Engineer: The surface this nanobody covers is a largely acidic stretch of helix, loop and strand on a YecA family protein from Pseudomonas. Numbering is sequential along each chain.

Target: MSNPITDQELDELGELLFKYGNDDAILDVSELDGFVNALCSSPHLLLPSEWLPEVSGGKLPRFKSKAQAQRYTDLIIKFYNTVAIMLSEATDELNLFFEVRDTAQGEIVVLEEWCFGYMRGVRLGRWTELPAQLQKYLDAIALHGSEENFSVLDKMSLEEHQATVPLVVDAVHVLYLYQRQQRLG

Starting nanobody: EVQLVESGGGLVQAGGSLRLSCAASGFTNNNYIVYWYRQAPGKEREWVAAISGEGVAKYADSVKGRFTISRDNSKNTVYLQMNSLKPEDTAVYYCNVKQIKGGGYLYSYWGQGTQVTVSS

The predicted pose of the binder on its target:
Amino acid sequence: MSNPITDQELDELGELLFKYGNDDAILDVSELDGFVNALCSSPHLLLPSEWLPEVSGGKLPRFKSKAQAQRYTDLIIKFYNTVAIMLSEATDELNLFFEVRDTAQGEIVVLEEWCFGYMRGVRLGRWTELPAQLQKYLDAIALHGSEENFSVLDKMSLEEHQATVPLVVDAVHVLYLYQRQQRLG
Amino acid sequence: EVQLVESGGGLVQAGGSLRLSCAASGFTNNNYIVYWYRQAPGKEREWVAAISGEGVAKYADSVKGRFTISRDNSKNTVYLQMNSLKPEDTAVYYCNVKQIKGGGYLYSYWGQGTQVTVSS
């Protein structure tokens, strides 16, 4: 059953992630999107019981009510299913929830939270070594999503940062297709 | 058409207090999280505090117990009460709001910033 998450539900999800997240949790939709994209692209697909704890930072939140606990979980699962369907059915462009900053020079795409989430999913999914020609795709995401690259990012101009946006998008597509093929084969 | 305007910065002696304001316009309701960030010269912008539409507040460890974030929804304004200020708090302070918009993007809106200078 395909019930894509709506913009209103995404805003609600963002509020719930913030409200019920601890210091180790996924606290916004951009990081969540990166995380879920990586989970859907993992060598073995994890069950919700295996990845939901990572979203909440490894601890059960102190929910205000059973209804809030259910809504939190339901929206996260709905978000996951929306991403899983998008990746499986994508024929043109992926819908990735990057942060966009509205500046005097125009709209700027901000990749760090998204890519951080993706690399978090790569670690949880225990990705194995990729073929050499595919490693560059994971590296394109890791550039923005790994602390070891902060000094590299600090030296990049805005133009250089923005030029990596299409490389990250390409990487998501390529890595998903590769891993799906490996799982099916 | 979302606009954020910070105010309330200034020069203050160590141990003093300031109250920053973030006035928001262009929103149709109060269902958005307001973040405060700060950036000292030569340093990366760092998160300070945030408050949700319903008033849930969170703080960076460096400011817990000294700073209090609050919200007046009737004025569309978020306040950062900064007590026991230290020279290390010297920075430009920015407010930020993120909002989902059609097309599946998380739009990030920033104010122009307000300077806080804490003298020893």
């Amino acid at each position: 059953m395909s019930n894509p998450i709506t913009d209103q539900e995404l805003d609600e999800l963002g509020e719930l992630l913030f409200k019920y997240g601890n210091d180790d949790a996924i606290l916004d939709v951009s990081e969540l999107d990166g995380f879920v994209n990586a989970l859907c692209s993992s060598p073995h697909l994890l069950l919700p019981s295996e990845w939901l704890p990572e979203v909440s930072g490894g601890k059960l939140p102190r929910f205000k009510s059973k209804a809030q606990a259910q809504r939190y979980t339901d929206l996260i699962i709905k978000f996951y299913n929306t991403v899983a369907i998008m990746l499986s059915e994508a024929t043109d462009e992926l819908n990735l929830f990057f942060e966009v900053r509205d500046t005097a020079q125009g709209e700027i795409v901000v990749l760090e939270e998204w890519c951080f989430g993706y690399m978090r999913g790569v670690r949880l999914g225990r990705w194995t070594e990729l073929p050499a020609q595919l490693q560059k795709y994971l590296d394109a995401i890791a550039l923005h999503g790994s602390e070891e690259n902060f000094s590299v990012l600090d030296k990049m101009s805005l133009e250089e940062h923005q030029a990596t946006v299409p490389l990250v998008v390409d990487a998501v597509h390529v890595l998903y297709l590769y891993q799906r093929q490996q799982r099916l084969g | 058409e979302v606009q954020l305007v910070e105010s309330g910065g200034g020069l203050v002696q160590a141990g003093g207090s300031l109250r920053l304001s973030c006035a928001a316009s262009g929103f149709t309701n109060n269902n958005y999280i307001v973040y405060w960030y700060r950036q000292a010269p030569g340093k990366e912008r760092e998160w300070v505090a945030a408050i949700s539409g319903e008033g849930v507040a969170k703080y960076a460890d460096s400011v817990k117990g000294r700073f209090t974030i609050s919200r007046d929804n009737s004025k569309n304004t978020v306040y950062l009460q900064m007590n026991s200020l230290k020279p290390e708090d010297t920075a430009v302070y920015y407010c930020n709001v993120k909002q989902i918009k059609g097309g599946g993007y998380l739009y990030s809106y920033w104010g122009q910033g307000t300077q806080v200078t804490v003298s020893s």

Analyst: Every structure and effect here is a prediction, and none rests on binding measurements. Each design is compared with the running best, initially the starting nanobody.

Engineer: What does glycine 102 to serine do in the binder's CDR3?

Analyst: It is predicted to be deleterious. The glycine backbone hydrogen-bonds to target Asp7, whereas serine only grazes it. Binder Ile100 also loses its packing and backbone hydrogen bond with target Asp11, suggesting that the loop shifts.

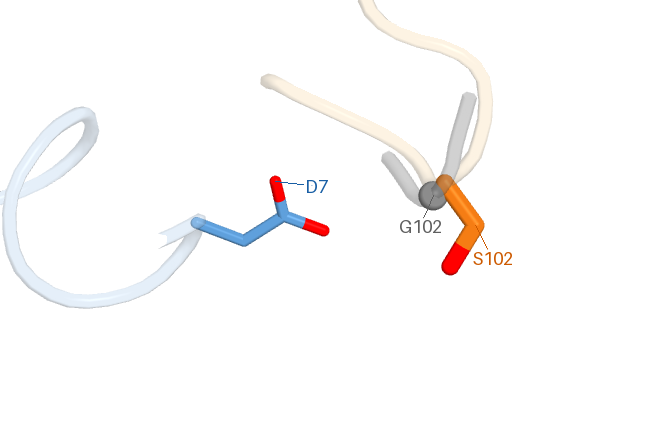
Glycine 102 to serine is shown near target Asp7, with the old side chain gray, the new one orange and target residues blue. Each close-up shows one of several predicted models, with close polar atoms joined by dashes; the description keeps to bonds found in a majority of the models.

Engineer: And tyrosine 109 to serine, also in CDR3?

Analyst: That is expected to reduce affinity. Neither residue keeps a steady target contact, but backbone hydrogen bonds from binder Ile100 and Gly102 to target Asp11 and Asp7 disappear. The effect is probably indirect.

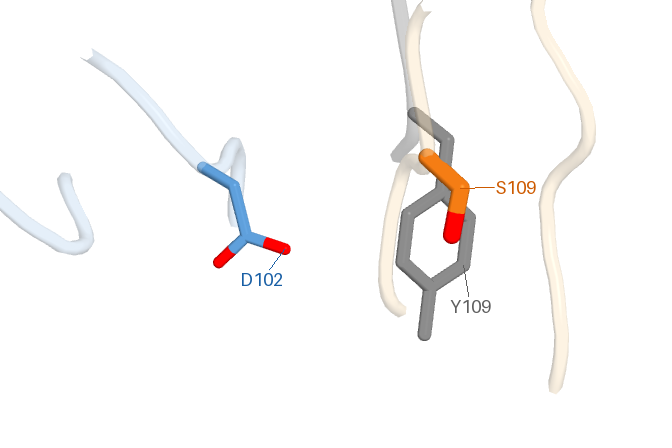
Tyrosine 109 to serine is shown with target Asp102.

Engineer: What about tyrosine 107 to glycine in that loop?

Analyst: The mutation is predicted to be beneficial, and this design becomes the running best. Tyrosine lies against target Val100 and hydrogen-bonds to target Glu107, while glycine merely brushes Val100. However, binder Lys101 gains salt bridges to target Asp102 and Glu107, and binder Leu106 meets target Asp28. Glycine may let CDR3 settle differently, although binder Gly102 loses its bond to target Asp7.

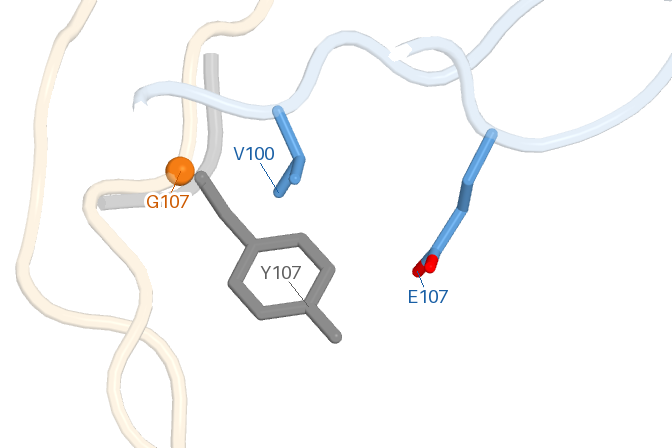
Tyrosine 107 to glycine is shown with target Val100 and Glu107.

Engineer: How does glycine 103 to alanine fare in CDR3?

Analyst: It is expected to reduce affinity. Both residues hardly reach target Asn95, so the contacts offer no explanation.

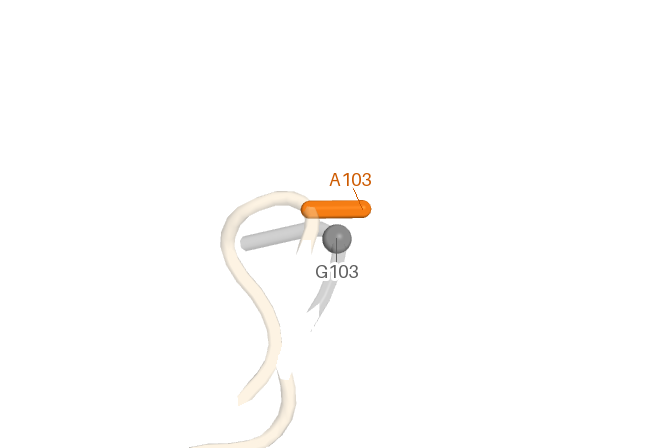
Glycine 103 to alanine is shown, with no target residue close enough to draw.

Engineer: Back at 107, what about glycine to serine?

Analyst: The prediction is strongly deleterious. Contact with target Val100 stays marginal, but binder Lys98 loses its salt bridges to target Asp28 and Glu99, and binder Gly53 its backbone hydrogen bond to target Glu15. Since glycine beats both tyrosine and serine, this position may need its backbone freedom.

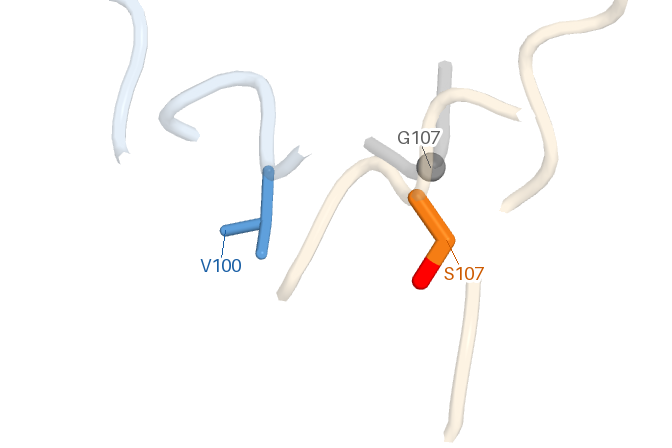
Glycine 107 to serine is shown with target Val100.

Engineer: In CDR1, what does isoleucine 33 to asparagine do?

Analyst: It is expected to reduce affinity sharply. Isoleucine rests against target Glu15 and Phe18, and asparagine keeps only Phe18. Binder Val56 also leaves that ring, though binder Tyr35 reaches it. A polar amide is probably a poor cover for this aromatic patch.

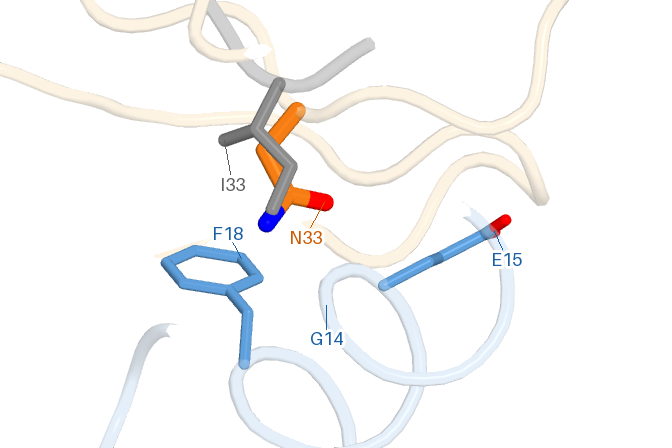
Isoleucine 33 to asparagine is shown with target Gly14, Glu15 and Phe18.

Engineer: And glycine 53 to asparagine, in CDR2?

Analyst: This is predicted to be highly deleterious. The glycine backbone hydrogen-bonds to target Glu15, while the mutant cannot be placed reliably on the target. A side chain may obstruct that close approach.

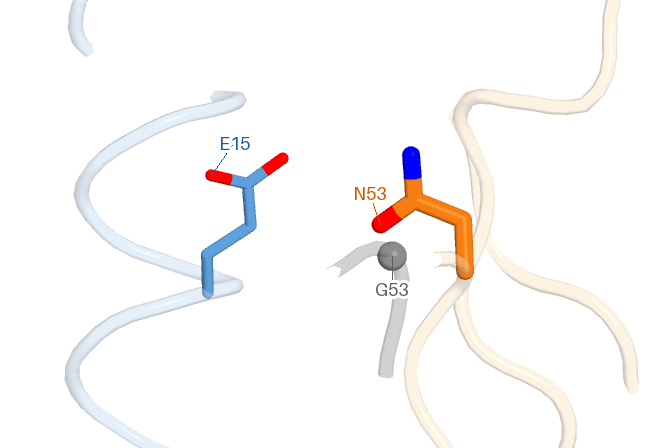
Glycine 53 to asparagine is shown with target Glu15.

Engineer: What about serine 108 to proline in CDR3?

Analyst: A large reduction in affinity is expected. Serine hydrogen-bonds to target Glu99 and pairs its backbone with that of target Val100. The proline design has no dependable binding position, plausibly because proline lacks the backbone NH used in strand pairing.

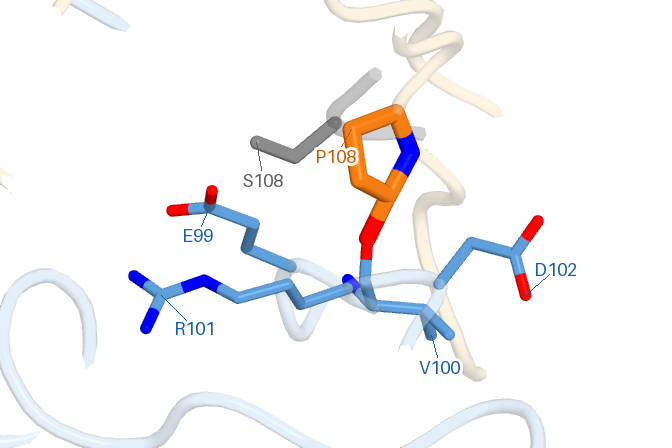
Serine 108 to proline is shown with target Glu99, Val100, Arg101 and Asp102.

Engineer: And serine 108 to aspartate?

Analyst: That is predicted to be neutral, so serine stays. Aspartate preserves the backbone bond to target Val100 and gains a salt bridge with target Arg101, but trades the hydrogen bond to target Glu99 for a like-charge encounter. These changes may cancel.

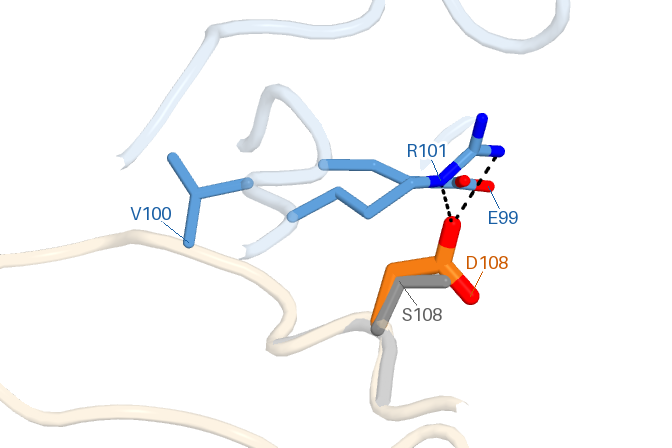
Serine 108 to aspartate is shown with target Glu99, Val100 and Arg101.

Engineer: In CDR2, how does lysine 58 to tryptophan fare?

Analyst: It is predicted to be strongly deleterious. Lysine lies along target Phe18 and hydrogen-bonds to the backbone of target Phe18 and Gly21. With tryptophan the placement is uncertain; a rigid ring probably cannot reproduce the reach of that amino group.

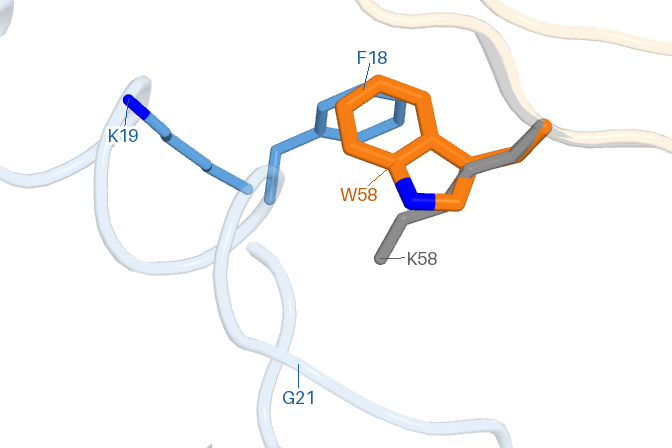
Lysine 58 to tryptophan is overlaid on the earlier design's pose, with target Phe18, Lys19 and Gly21.

Engineer: What about lysine 58 to tyrosine?

Analyst: This too is expected to reduce affinity greatly, again without a trustworthy placement. Both aromatic results suggest that the site suits a slender, flexible hydrogen-bond donor.

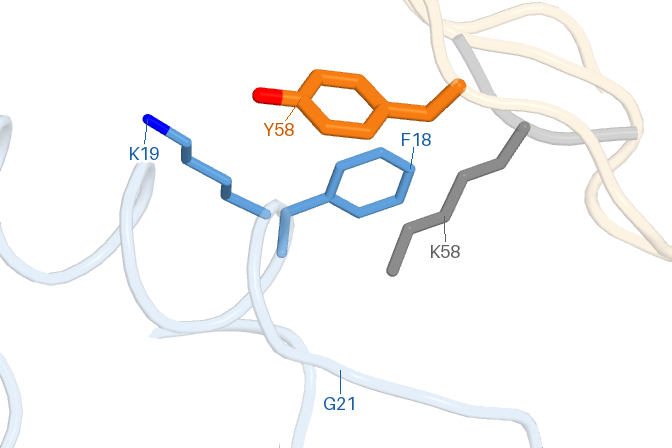
Lysine 58 to tyrosine is shown with target Phe18, Lys19 and Gly21.

Engineer: And leucine 106 to histidine, in CDR3?

Analyst: The predicted effect is very deleterious. Both residues sit against target Asp28 and Ser30 and form backbone hydrogen bonds with target Phe98 and Val100, so the contacts do not explain it. A flat, polar ring may simply fit less well.

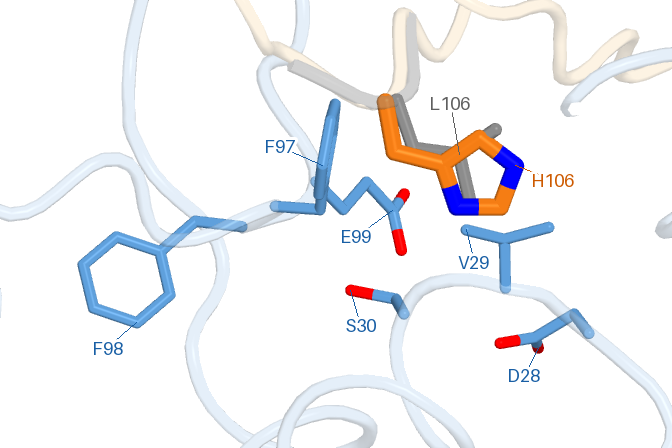
Leucine 106 to histidine is shown with target Asp28, Val29, Ser30, Phe97, Phe98 and Glu99.

Engineer: What does isoleucine 100 to lysine do in that loop?

Analyst: It is expected to reduce affinity substantially. Lysine keeps isoleucine's contacts with target Asp7, Leu10 and Phe97 and adds a salt bridge to Asp7, but loses the packing and backbone bond with target Asp11. Binder Lys98 also loses its salt bridges. Despite the nearby acids, this spot seems to prefer a hydrophobic side chain.

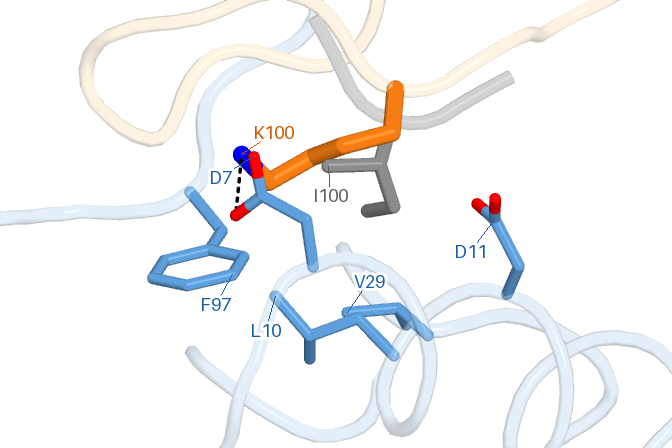
Isoleucine 100 to lysine is shown with target Asp7, Leu10, Asp11, Val29 and Phe97.

Engineer: And lysine 98 to asparagine, early in CDR3?

Analyst: That is predicted to be deleterious. Lysine forms salt bridges with target Asp28 and Glu99, whereas asparagine scarcely reaches Glu99, and binder Leu106 slips off target Asp28. Length and positive charge both probably matter.

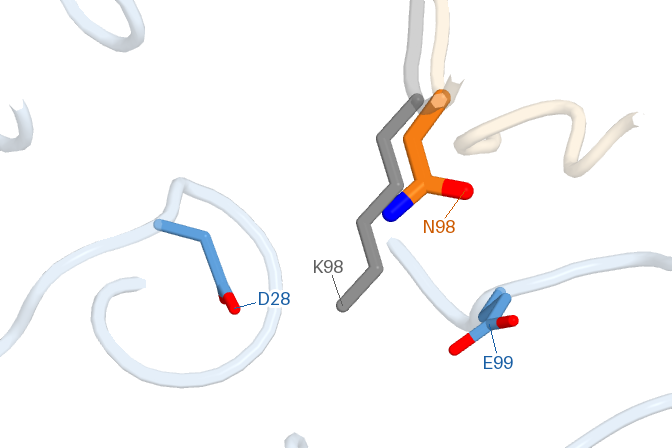
Lysine 98 to asparagine is shown with target Asp28 and Glu99.

Engineer: Returning to 109, what about tyrosine to threonine?

Analyst: Affinity is expected to be about unchanged, and tyrosine stays. Either residue only skims target Asp102. Binder Ser108 gains a backbone bond to that aspartate, while binder Tyr32 and Ile100 lose theirs to target Glu15 and Asp11, perhaps an even trade. The earlier serine had a different background, so the two are hard to compare.

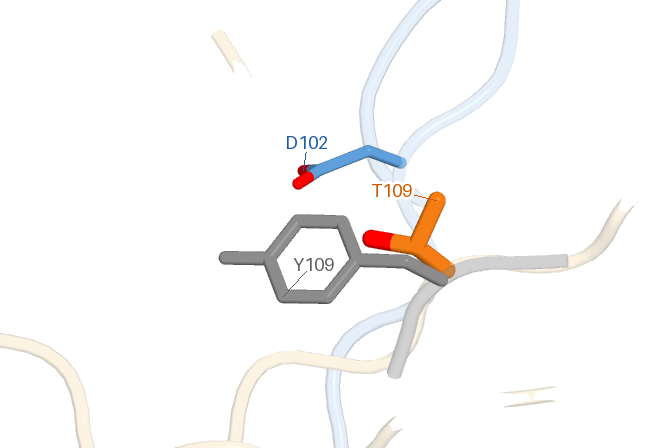
Tyrosine 109 to threonine is shown with target Asp102.

Engineer: How about glycine 102 to proline in CDR3?

Analyst: It is expected to enhance affinity, giving a new running best. Both residues now have only slight contact with target Asp7. Around target Glu15, binder Ser52 gains a hydrogen bond and binder Glu54 moves close despite its like charge, while binder Tyr32 and Ile33 lose contact. Proline may fix a favorable loop shape, which serine, tried on the starting nanobody, would not enforce.

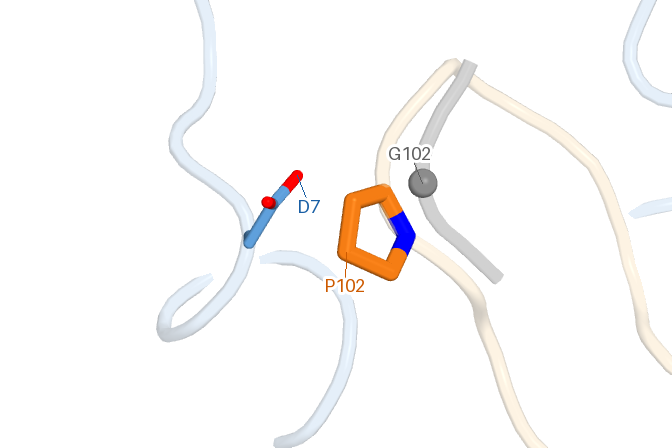
Glycine 102 to proline is shown with target Asp7.

Engineer: In CDR2, what does serine 52 to glutamate do?

Analyst: A deleterious effect is predicted. Glutamate keeps the contact with target Phe18 and reaches target Lys19, but replaces serine's hydrogen bond to target Glu15 with a like-charge pairing. Repulsion probably outweighs the backbone bonds that binder Tyr32 and Ile33 gain to that target residue.

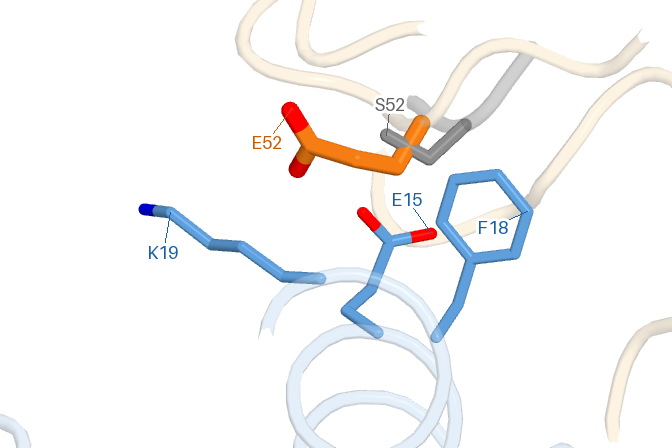
Serine 52 to glutamate is shown with target Glu15, Phe18 and Lys19.

Engineer: And tyrosine 105 to phenylalanine, in CDR3?

Analyst: It is expected to reduce affinity. Both rings rest on target Val100, and binder Lys101 even gains a salt bridge to target Glu107. The hydroxyl appears to help, but the contacts do not show how.

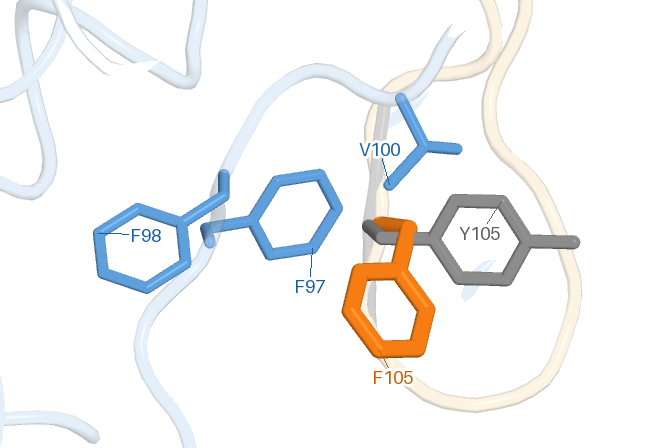
Tyrosine 105 to phenylalanine is shown with target Phe97, Phe98 and Val100.

Engineer: Which design comes out best overall?

Analyst: The one carrying tyrosine 107 to glycine and glycine 102 to proline. It is predicted to be far better than the start, with a confidently modelled interface.

Final nanobody: EVQLVESGGGLVQAGGSLRLSCAASGFTNNNYIVYWYRQAPGKEREWVAAISGEGVAKYADSVKGRFTISRDNSKNTVYLQMNSLKPEDTAVYYCNVKQIKPGGYLGSYWGQGTQVTVSS

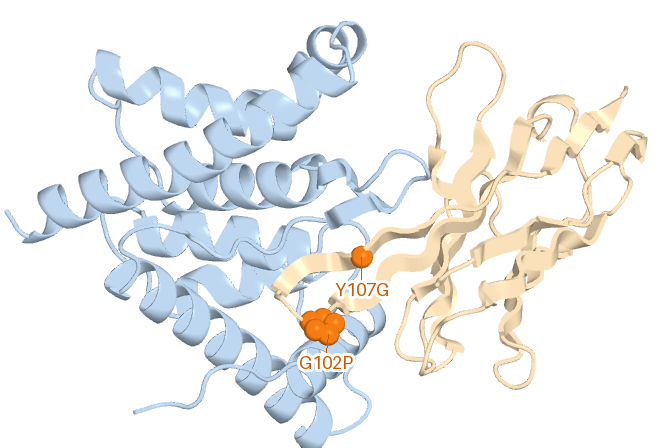
The whole final complex shows the target in pale blue, the binder in pale orange and the side chains that differ from the start as orange spheres.

Engineer: So what does this target want from a binder?

Analyst: Around target Glu15 and Phe18, the predictions favor hydrophobic Ile33, small Ser52 and Gly53, and Lys58 reaching the target backbone. Along the target strand, they favor backbone pairing through binder Leu106 and position 108, where serine or aspartate serves, with binder Tyr105 against target Val100. Binder Lys98 supplies positive charge at target Glu99, and binder Ile100 covers target Leu10, Val29 and Phe97. Binder Pro102, Gly103 and Gly107 seem to contribute loop shape more than contact.

The predictions disfavor polar replacements at binder positions 33, 100 and 106, aromatics at 58, an acid at 52, proline at 108, losing the charge at 98, and side chains at 53, 103 or 107.